# Reading a minibinder interface on a MaoC-like protein

The target is a bacterial MaoC-like domain-containing protein. Its site spans a strand (S79 to F85), a neighbouring helical surface (including M59, M62, A66, T70 and Q75) and a rim including Y28, S32 and D34.

Target sequence: MLTNSLTPGRRVAVQVVEALTRTQIVQYAGASGDFNPIHTDEVFATEIAGLPSVMAHGMLTMGLVARALTQVVSQEHISAFGGRFKSSVWPGDTITVGLTLSTVDIGTVDIVATNQSGTELFTGYARVMLPA

Starting 65-residue minibinder: MKITKYLYYDKKEDMFVIMNKPPEELTEEEKKQYKLLGSGEFDVDDPASNAINWQKFLAKFKGIQ

This is the structural model for those sequences.
Amino acid sequence: MLTNSLTPGRRVAVQVVEALTRTQIVQYAGASGDFNPIHTDEVFATEIAGLPSVMAHGMLTMGLVARALTQVVSQEHISAFGGRFKSSVWPGDTITVGLTLSTVDIGTVDIVATNQSGTELFTGYARVMLPA
Amino acid sequence: MKITKYLYYDKKEDMFVIMNKPPEELTEEEKKQYKLLGSGEFDVDDPASNAINWQKFLAKFKGIQ
């Protein structure tokens, strides 16, 4: 039971990507069918949209969070998973997912994903079924 | 084995939430809070593919961000 690796109030950190690549973003665009040029076209993203580079899809980030979550909680024990996107994710980012079993809200895992600078990228929670 | 998961928008917290609970099982308070955006199936029989299953499910909801 992977939920046994979580101790109430103690943060578990899972690095889900080191230096996110533009190739990974393009692969996600193909898998999702979301070919918005802000994700796929560097010239469009920088010269038309005014971004510093192409950016990752928000749902790519949420999928990385889910990857970290399922490393510590078995899939069948997750009854809810959600959150909000806090900051854009860029090529070169290293993303770490922090998971904390709540000491107040029984069965809740608090989730915070951060980049290499400590910037919050995603905040949310999961509802999990704990052993009786 | 496949289970169905449901993507909701949480109007109270302004966030996306994926739940196993279908819309017909929501309480009256939950119906006011959650708006169904879509659903999809998960294959839970292959633990080695858990990350891929999440990626496939989430990829169905393009244009949300």

All structures and binding effects here are computed, not measured. Residues written like F81 always belong to the target; binder residues go by position.

## Trial 1

Is binding up, down or flat after F to Y at position 16 and Q to A at 65? The F touches F85 and pairs backbones with G83; the Q lies along H57, G58 and M59.

Prediction: Up. The Y keeps the old contacts, while the A pairs backbones with G58 and reaches F85. A smaller residue may let the binder's tail settle. Both substitutions enter the working design.

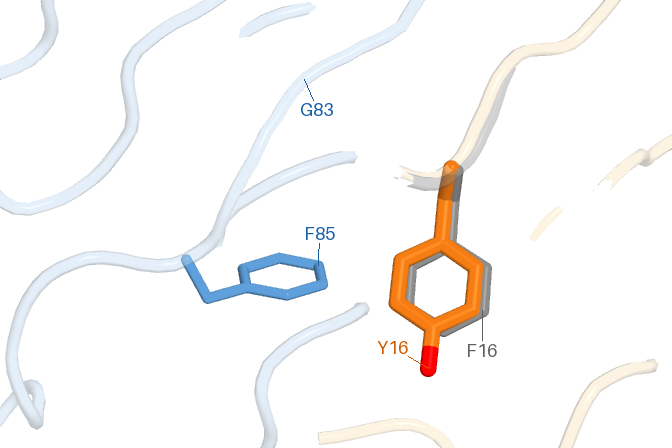
F to Y at position 16 beside G83 and F85, with the old side chain gray, the new orange and target residues blue. Each close-up shows one of several predicted models, with close polar atoms joined by dashes; the description keeps to bonds found in a majority of the models.

## Trial 2

Do E to Q at position 13, I to Y at 18, W to A at 54 and G to N at 63 affect binding? These positions respectively form a salt bridge with R84, pair with F81, cover A66, Q75 and F81, and hydrogen-bond to D34.

Prediction: Yes, they weaken it greatly. The Y reaches M62, but the salt bridge disappears and positions 54 and 63 lose steady contact. Removing the large W ring is a plausible cause.

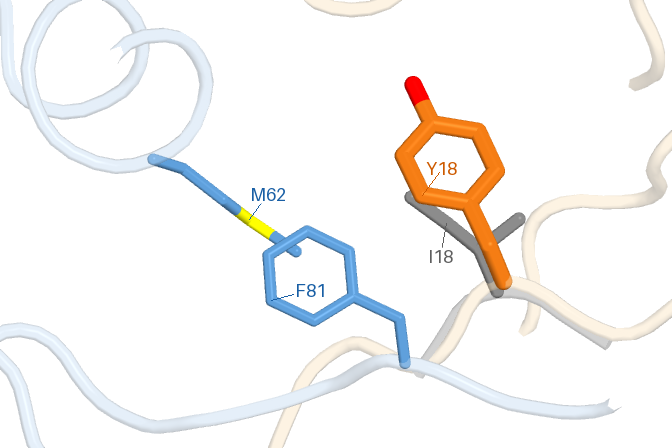
I to Y at position 18, with M62 and F81.

## Trial 3

Would N to D at position 20 and L to E at 58 improve the working design? The N pairs backbones with S79; the L rests against M59 and M62.

Prediction: No, a large setback. The D retains S79, while the E hydrogen-bonds to Y28 but loses M62. A charge probably suits this greasy, methionine-lined patch poorly.

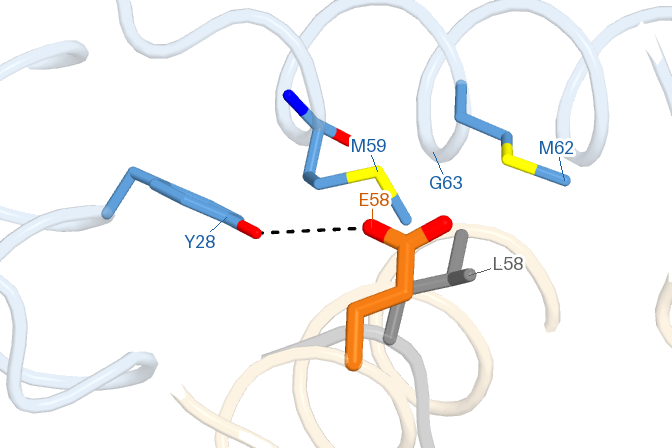
L to E at position 58, with Y28, M59 and M62.

## Trial 4

Up, down or flat after I to R at position 18 and L to V at 58? The I pairs with F81, and the L meets M59 and M62.

Prediction: Sharply down. The R adds a hydrogen bond to Q75, but the shorter V misses M62. The pair likely underfills a nonpolar patch while placing a charge beside it.

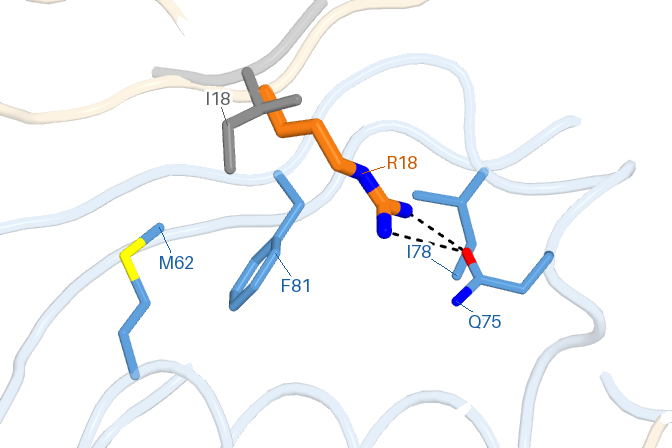
I to R at position 18, with Q75 and F81.

## Trial 5

Does binding change with K to N at position 5, I to F at 18, L to F at 58 and K to H at 62? The old residues contact, respectively, the I78 backbone, the F81 backbone, M59 and M62, and G33 and D34.

Prediction: Yes, it weakens greatly. Both new F rings reach F81 and the H meets S32 and D34, but the N loses the bond to I78. That loss, or crowding between the rings, may outweigh the added contact.

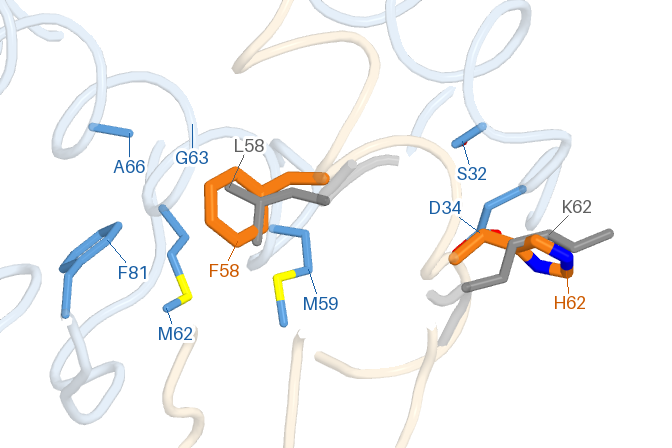
L to F at position 58 and K to H at 62, with D34, M62 and F81.

## Trial 6

Would D to I at position 14, M to S at 15, Q to D at 55 and K to N at 62 be an upgrade? The D's backbone bonds to R84, the M covers G83, R84 and Y125, the Q grazes R67, and the K touches G33 and D34.

Prediction: No, a major setback. The new D forms a salt bridge with R67 and the N bonds to Y28 and S32. However, positions 13 to 15 lose much of their contact around R84 and Y125, which probably matters more.

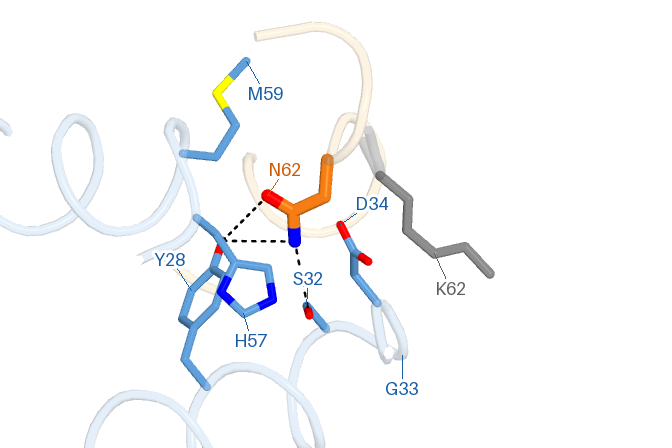
K to N at position 62, with Y28, S32 and D34.

## Trial 7

Up, down or flat after K to R at position 5, M to L at 19, L to F at 58 and K to P at 62? Beforehand, these positions respectively bond to I78, skim S79 and A80, touch M59 and M62, and meet G33 and D34.

Prediction: Up. The R adds hydrogen bonds to Q75, the L settles on A80, the F extends to G63 and F81, and the P retains D34. Fuller nonpolar packing may help, though the same F appears in trial 5 and cannot take sole credit. All are carried forward.

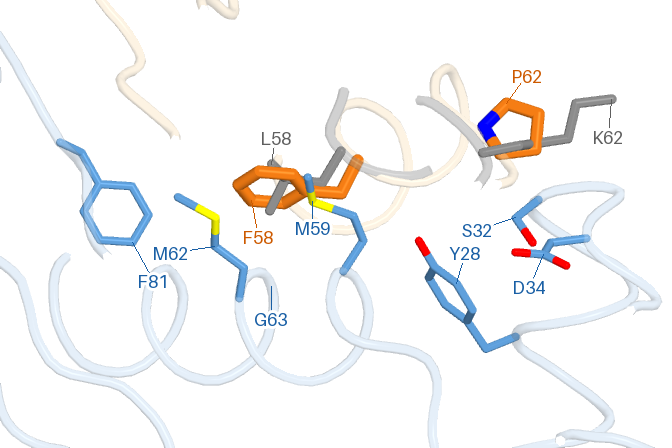
L to F at position 58 and K to P at 62, with D34, M62 and F81.

## Trial 8

Do N to Y at position 50 and A to K at 59 matter? The N touches T70 and hydrogen-bonds to Q75; the A sits against S32.

Prediction: Yes, they weaken binding. The Y keeps both neighbours, while the K trades S32 for A31. These helix positions may have little room for bulk.

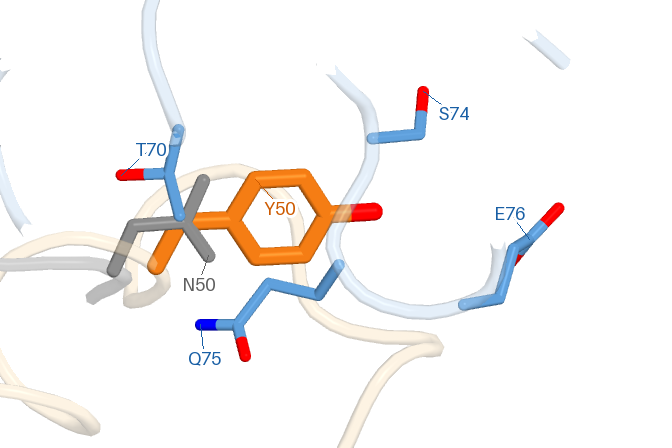
N to Y at position 50, with T70 and Q75.

## Trial 9

Would R to Y at position 5 and Y to Q at 16 improve matters? The R bonds to Q75 and I78; the old Y now touches M59, M62 and F85.

Prediction: No, a large setback. The new Y still bonds to the target backbone, but the Q keeps only its G83 pairing. Losing aromatic cover at position 16 is the likelier cause.

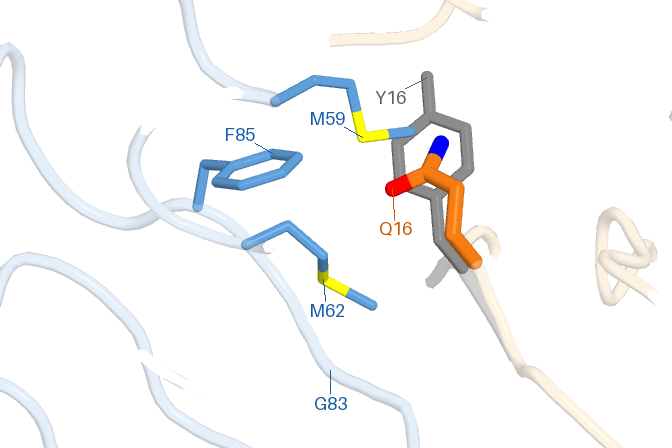
Y to Q at position 16, with M59, M62 and F85.

## Trial 10

Up, down or flat after I to V at position 18 and N to A at 50? The I both pairs with and leans on F81; the N contacts T70 and Q75.

Prediction: Up. The V keeps only the backbone pairing, and the A stays against T70 and Q75. Binder positions 46, 49 and 53 gain hydrogen bonds to Q75, suggesting that the smaller A makes room for them. The working design takes both substitutions.

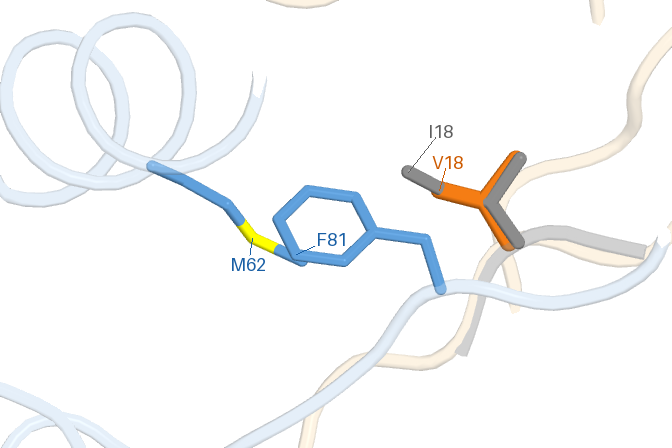
I to V at position 18, with M62 and F81.

## Trial 11

Do V to I at position 18 and L to W at 19 alter binding? The V pairs with F81, and the L lies on A80.

Prediction: Yes, they weaken it. The I regains side-chain contact with F81, but the W finds nothing beyond A80, and binder positions 16 and 54 lose M62 and I78. The bulky ring may disturb the fit.

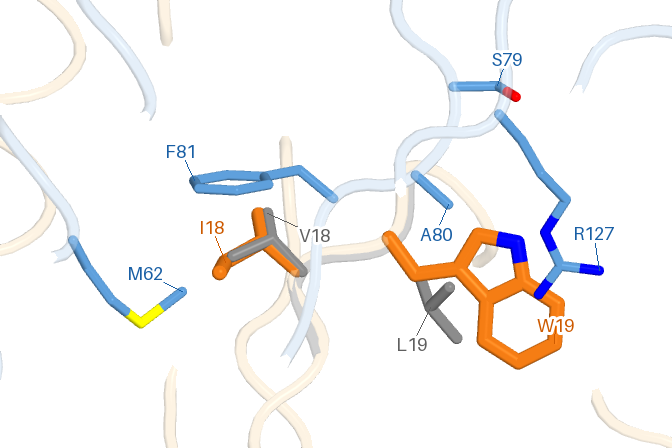
V to I at position 18 and L to W at 19, with A80 and F81.

## Trial 12

Would R to K at position 5 and V to K at 17 beat the working design? The R bonds to the Q75 and I78 backbones; the V only brushes F81, G82 and Y125.

Prediction: No, a setback. Position 17 reaches Y125, but position 5 keeps only I78, and the bonds from 46, 49 and 53 to Q75 vanish. The broader head of R may help organise that network.

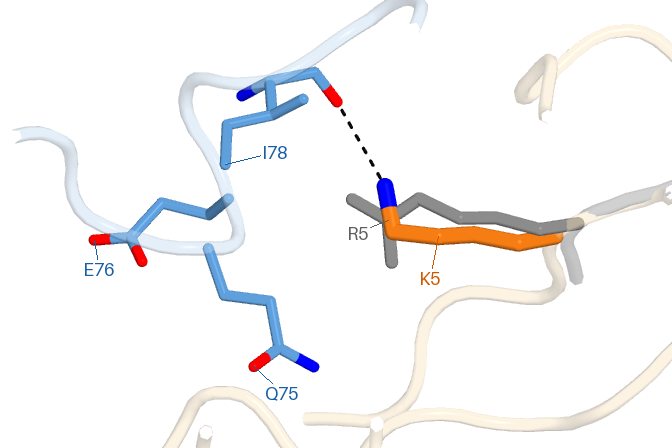
R to K at position 5, with Q75 and I78.

## Trial 13

Up, down or flat after Y to F at position 16 and V to I at 18? The Y covers M59, M62 and F85; the V pairs with F81.

Prediction: Flat, so the working design stays. The F preserves the ring's contacts and the I leans on F81. Unless the effects cancel, the hydroxyl at 16 matters little, and trial 11's decline points toward the W.

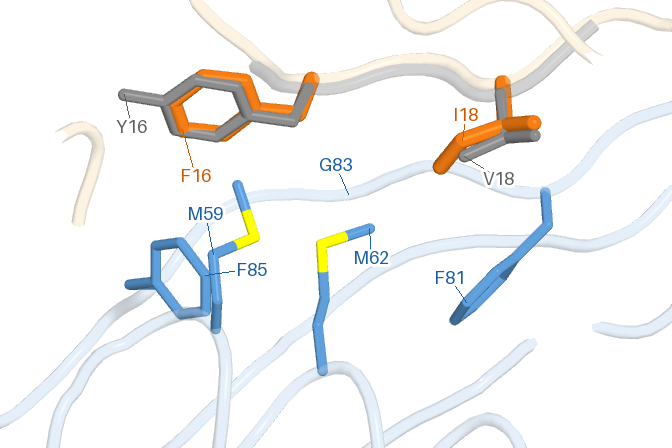
Y to F at position 16 and V to I at 18, with M62, F81 and F85.

## Trial 14

Does binding respond to M to L at position 15 and F to G at 58? The M spans G83, R84 and Y125; the F meets M59, M62, G63 and F81.

Prediction: Yes, it weakens greatly. The L loses Y125, the G retains only a backbone bond to Y28, and position 16 leaves M59 and M62. Deleting the ring probably hollows out the nonpolar core, and G also tends to loosen helices.

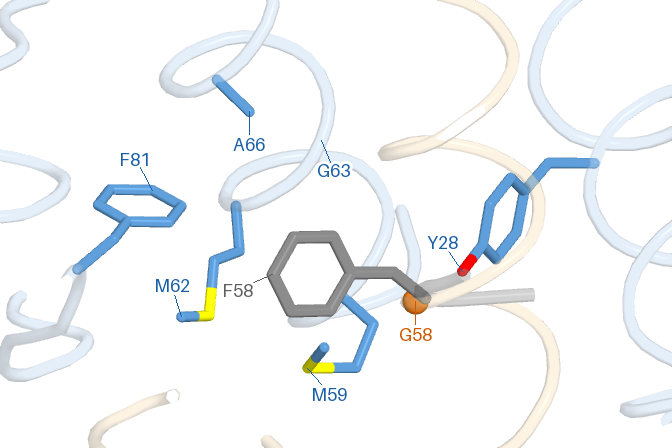
F to G at position 58, with M59, M62 and F81.

## Trial 15

Would A to W at position 59 and P to E at 62 be an improvement? The A touches Y28 and S32, and the P touches D34.

Prediction: No, a setback. Both newcomers touch more of the rim, but the E sits near the like-charged D34, and positions 63 to 65 lose contacts. Repulsion or added bulk may displace the tail.

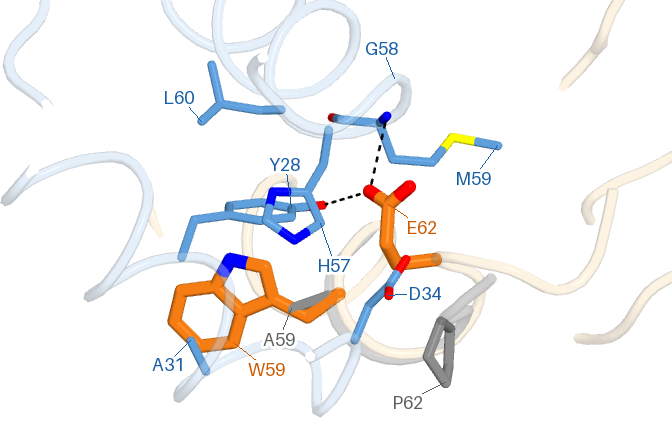
A to W at position 59 and P to E at 62, with Y28, D34 and M59.

## Trial 16

Up, down or flat after E to N at position 13, A to G at 51, W to V at 54 and A to I at 65? These positions respectively contact R84; R67; A66, I78 and F81; and G58 and F85.

Prediction: Sharply down. The salt bridge goes, the V reaches only A66, and positions 51 and 65 hardly engage. As in trial 2, losing the W or the charge pair is suspect, but neither is isolated.

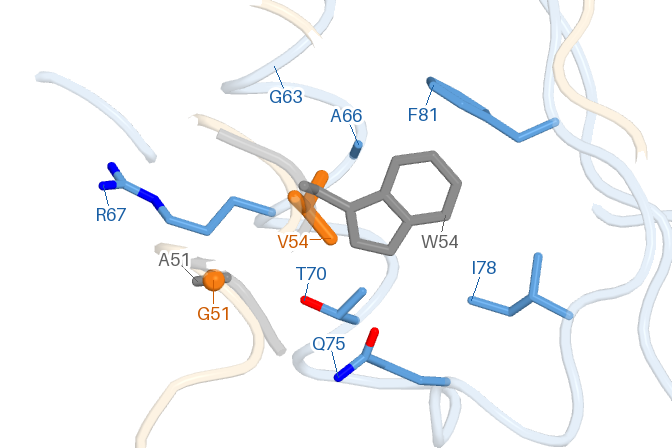
A to G at position 51 and W to V at 54, with A66, R67 and F81.

## Trial 17

Do L to P at position 19 and A to E at 65 shift binding? The L lies on A80; the A pairs with G58 and touches F85.

Prediction: Yes, they weaken it. The P nearly leaves A80, position 20 loses its backbone-directed bonds, and the E approaches D34. Strand distortion by P and charge repulsion are both plausible.

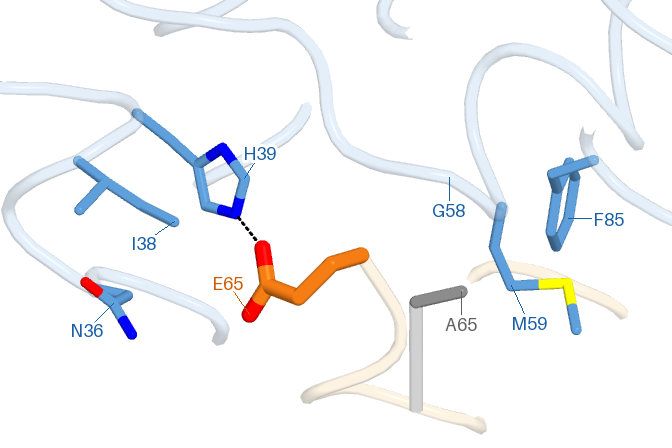
A to E at position 65, with G58 and F85.

## Trial 18

Would F to P at position 61 and A to I at 65 serve better? The F only grazes M59; the A nestles against G58 and F85.

Prediction: No, a setback. The P just brushes S32, the I loses the G58 pairing, and position 62 leaves D34. A branched residue may not fit at the tail's end, or the P may redirect the loop.

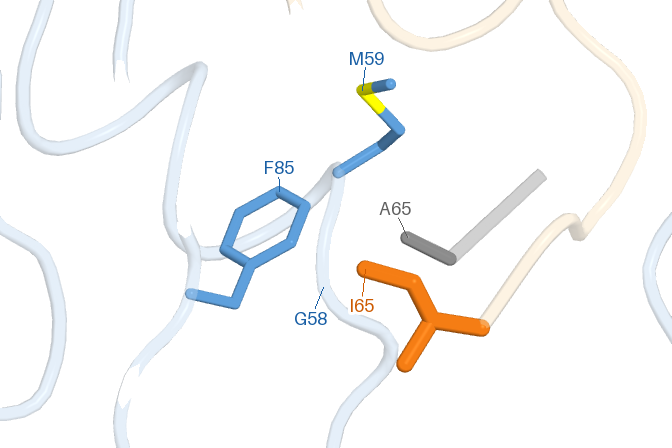
A to I at position 65, with G58, M59 and F85.

## What this target wants

The best design comes from trial 10 and carries the substitutions of trials 1, 7 and 10. It is predicted to bind far better than the start, with a confidently modelled interface.

Final sequence: MKITRYLYYDKKEDMYVVLNKPPEELTEEEKKQYKLLGSGEFDVDDPASAAINWQKFFAKFPGIA

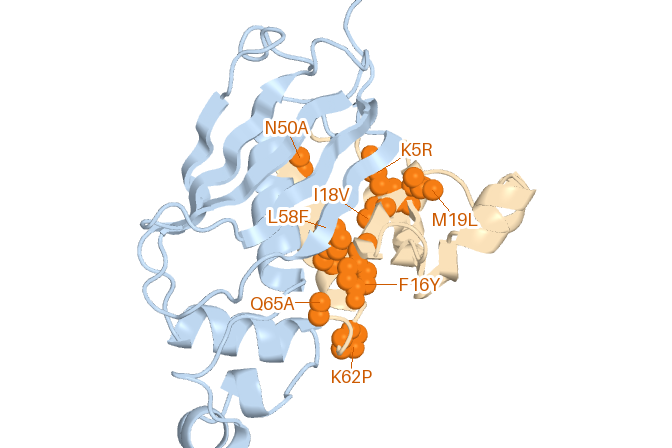
The final complex, with the target pale blue, the binder pale orange and changed side chains as orange spheres.

Substitutions come in groups, so individual preferences are inferences. The predictions favor a binder strand whose positions 16, 18 and 20 pair with G83, F81 and S79. Along it, they favor E at 13 for R84, M at 15 for Y125, Y or F at 16, V or I at 18, and L at 19.

From the binder's helix, they favor W at 54 and F at 58 to cover the nonpolar surface around M59, M62, A66 and F81. Around Q75, they favor R at 5 and a small residue at 50, leaving room for hydrogen bonds. The rim appears to suit compact residues: A at 59, P at 62, G at 63 and A at 65.

The predictions disfavor shrinking the core rings, charges in that core, acidic side chains near D34, P within the strand, and bulk at 19, 50, 59 or 65. New contacts do not reliably raise predicted binding when established ones are lost.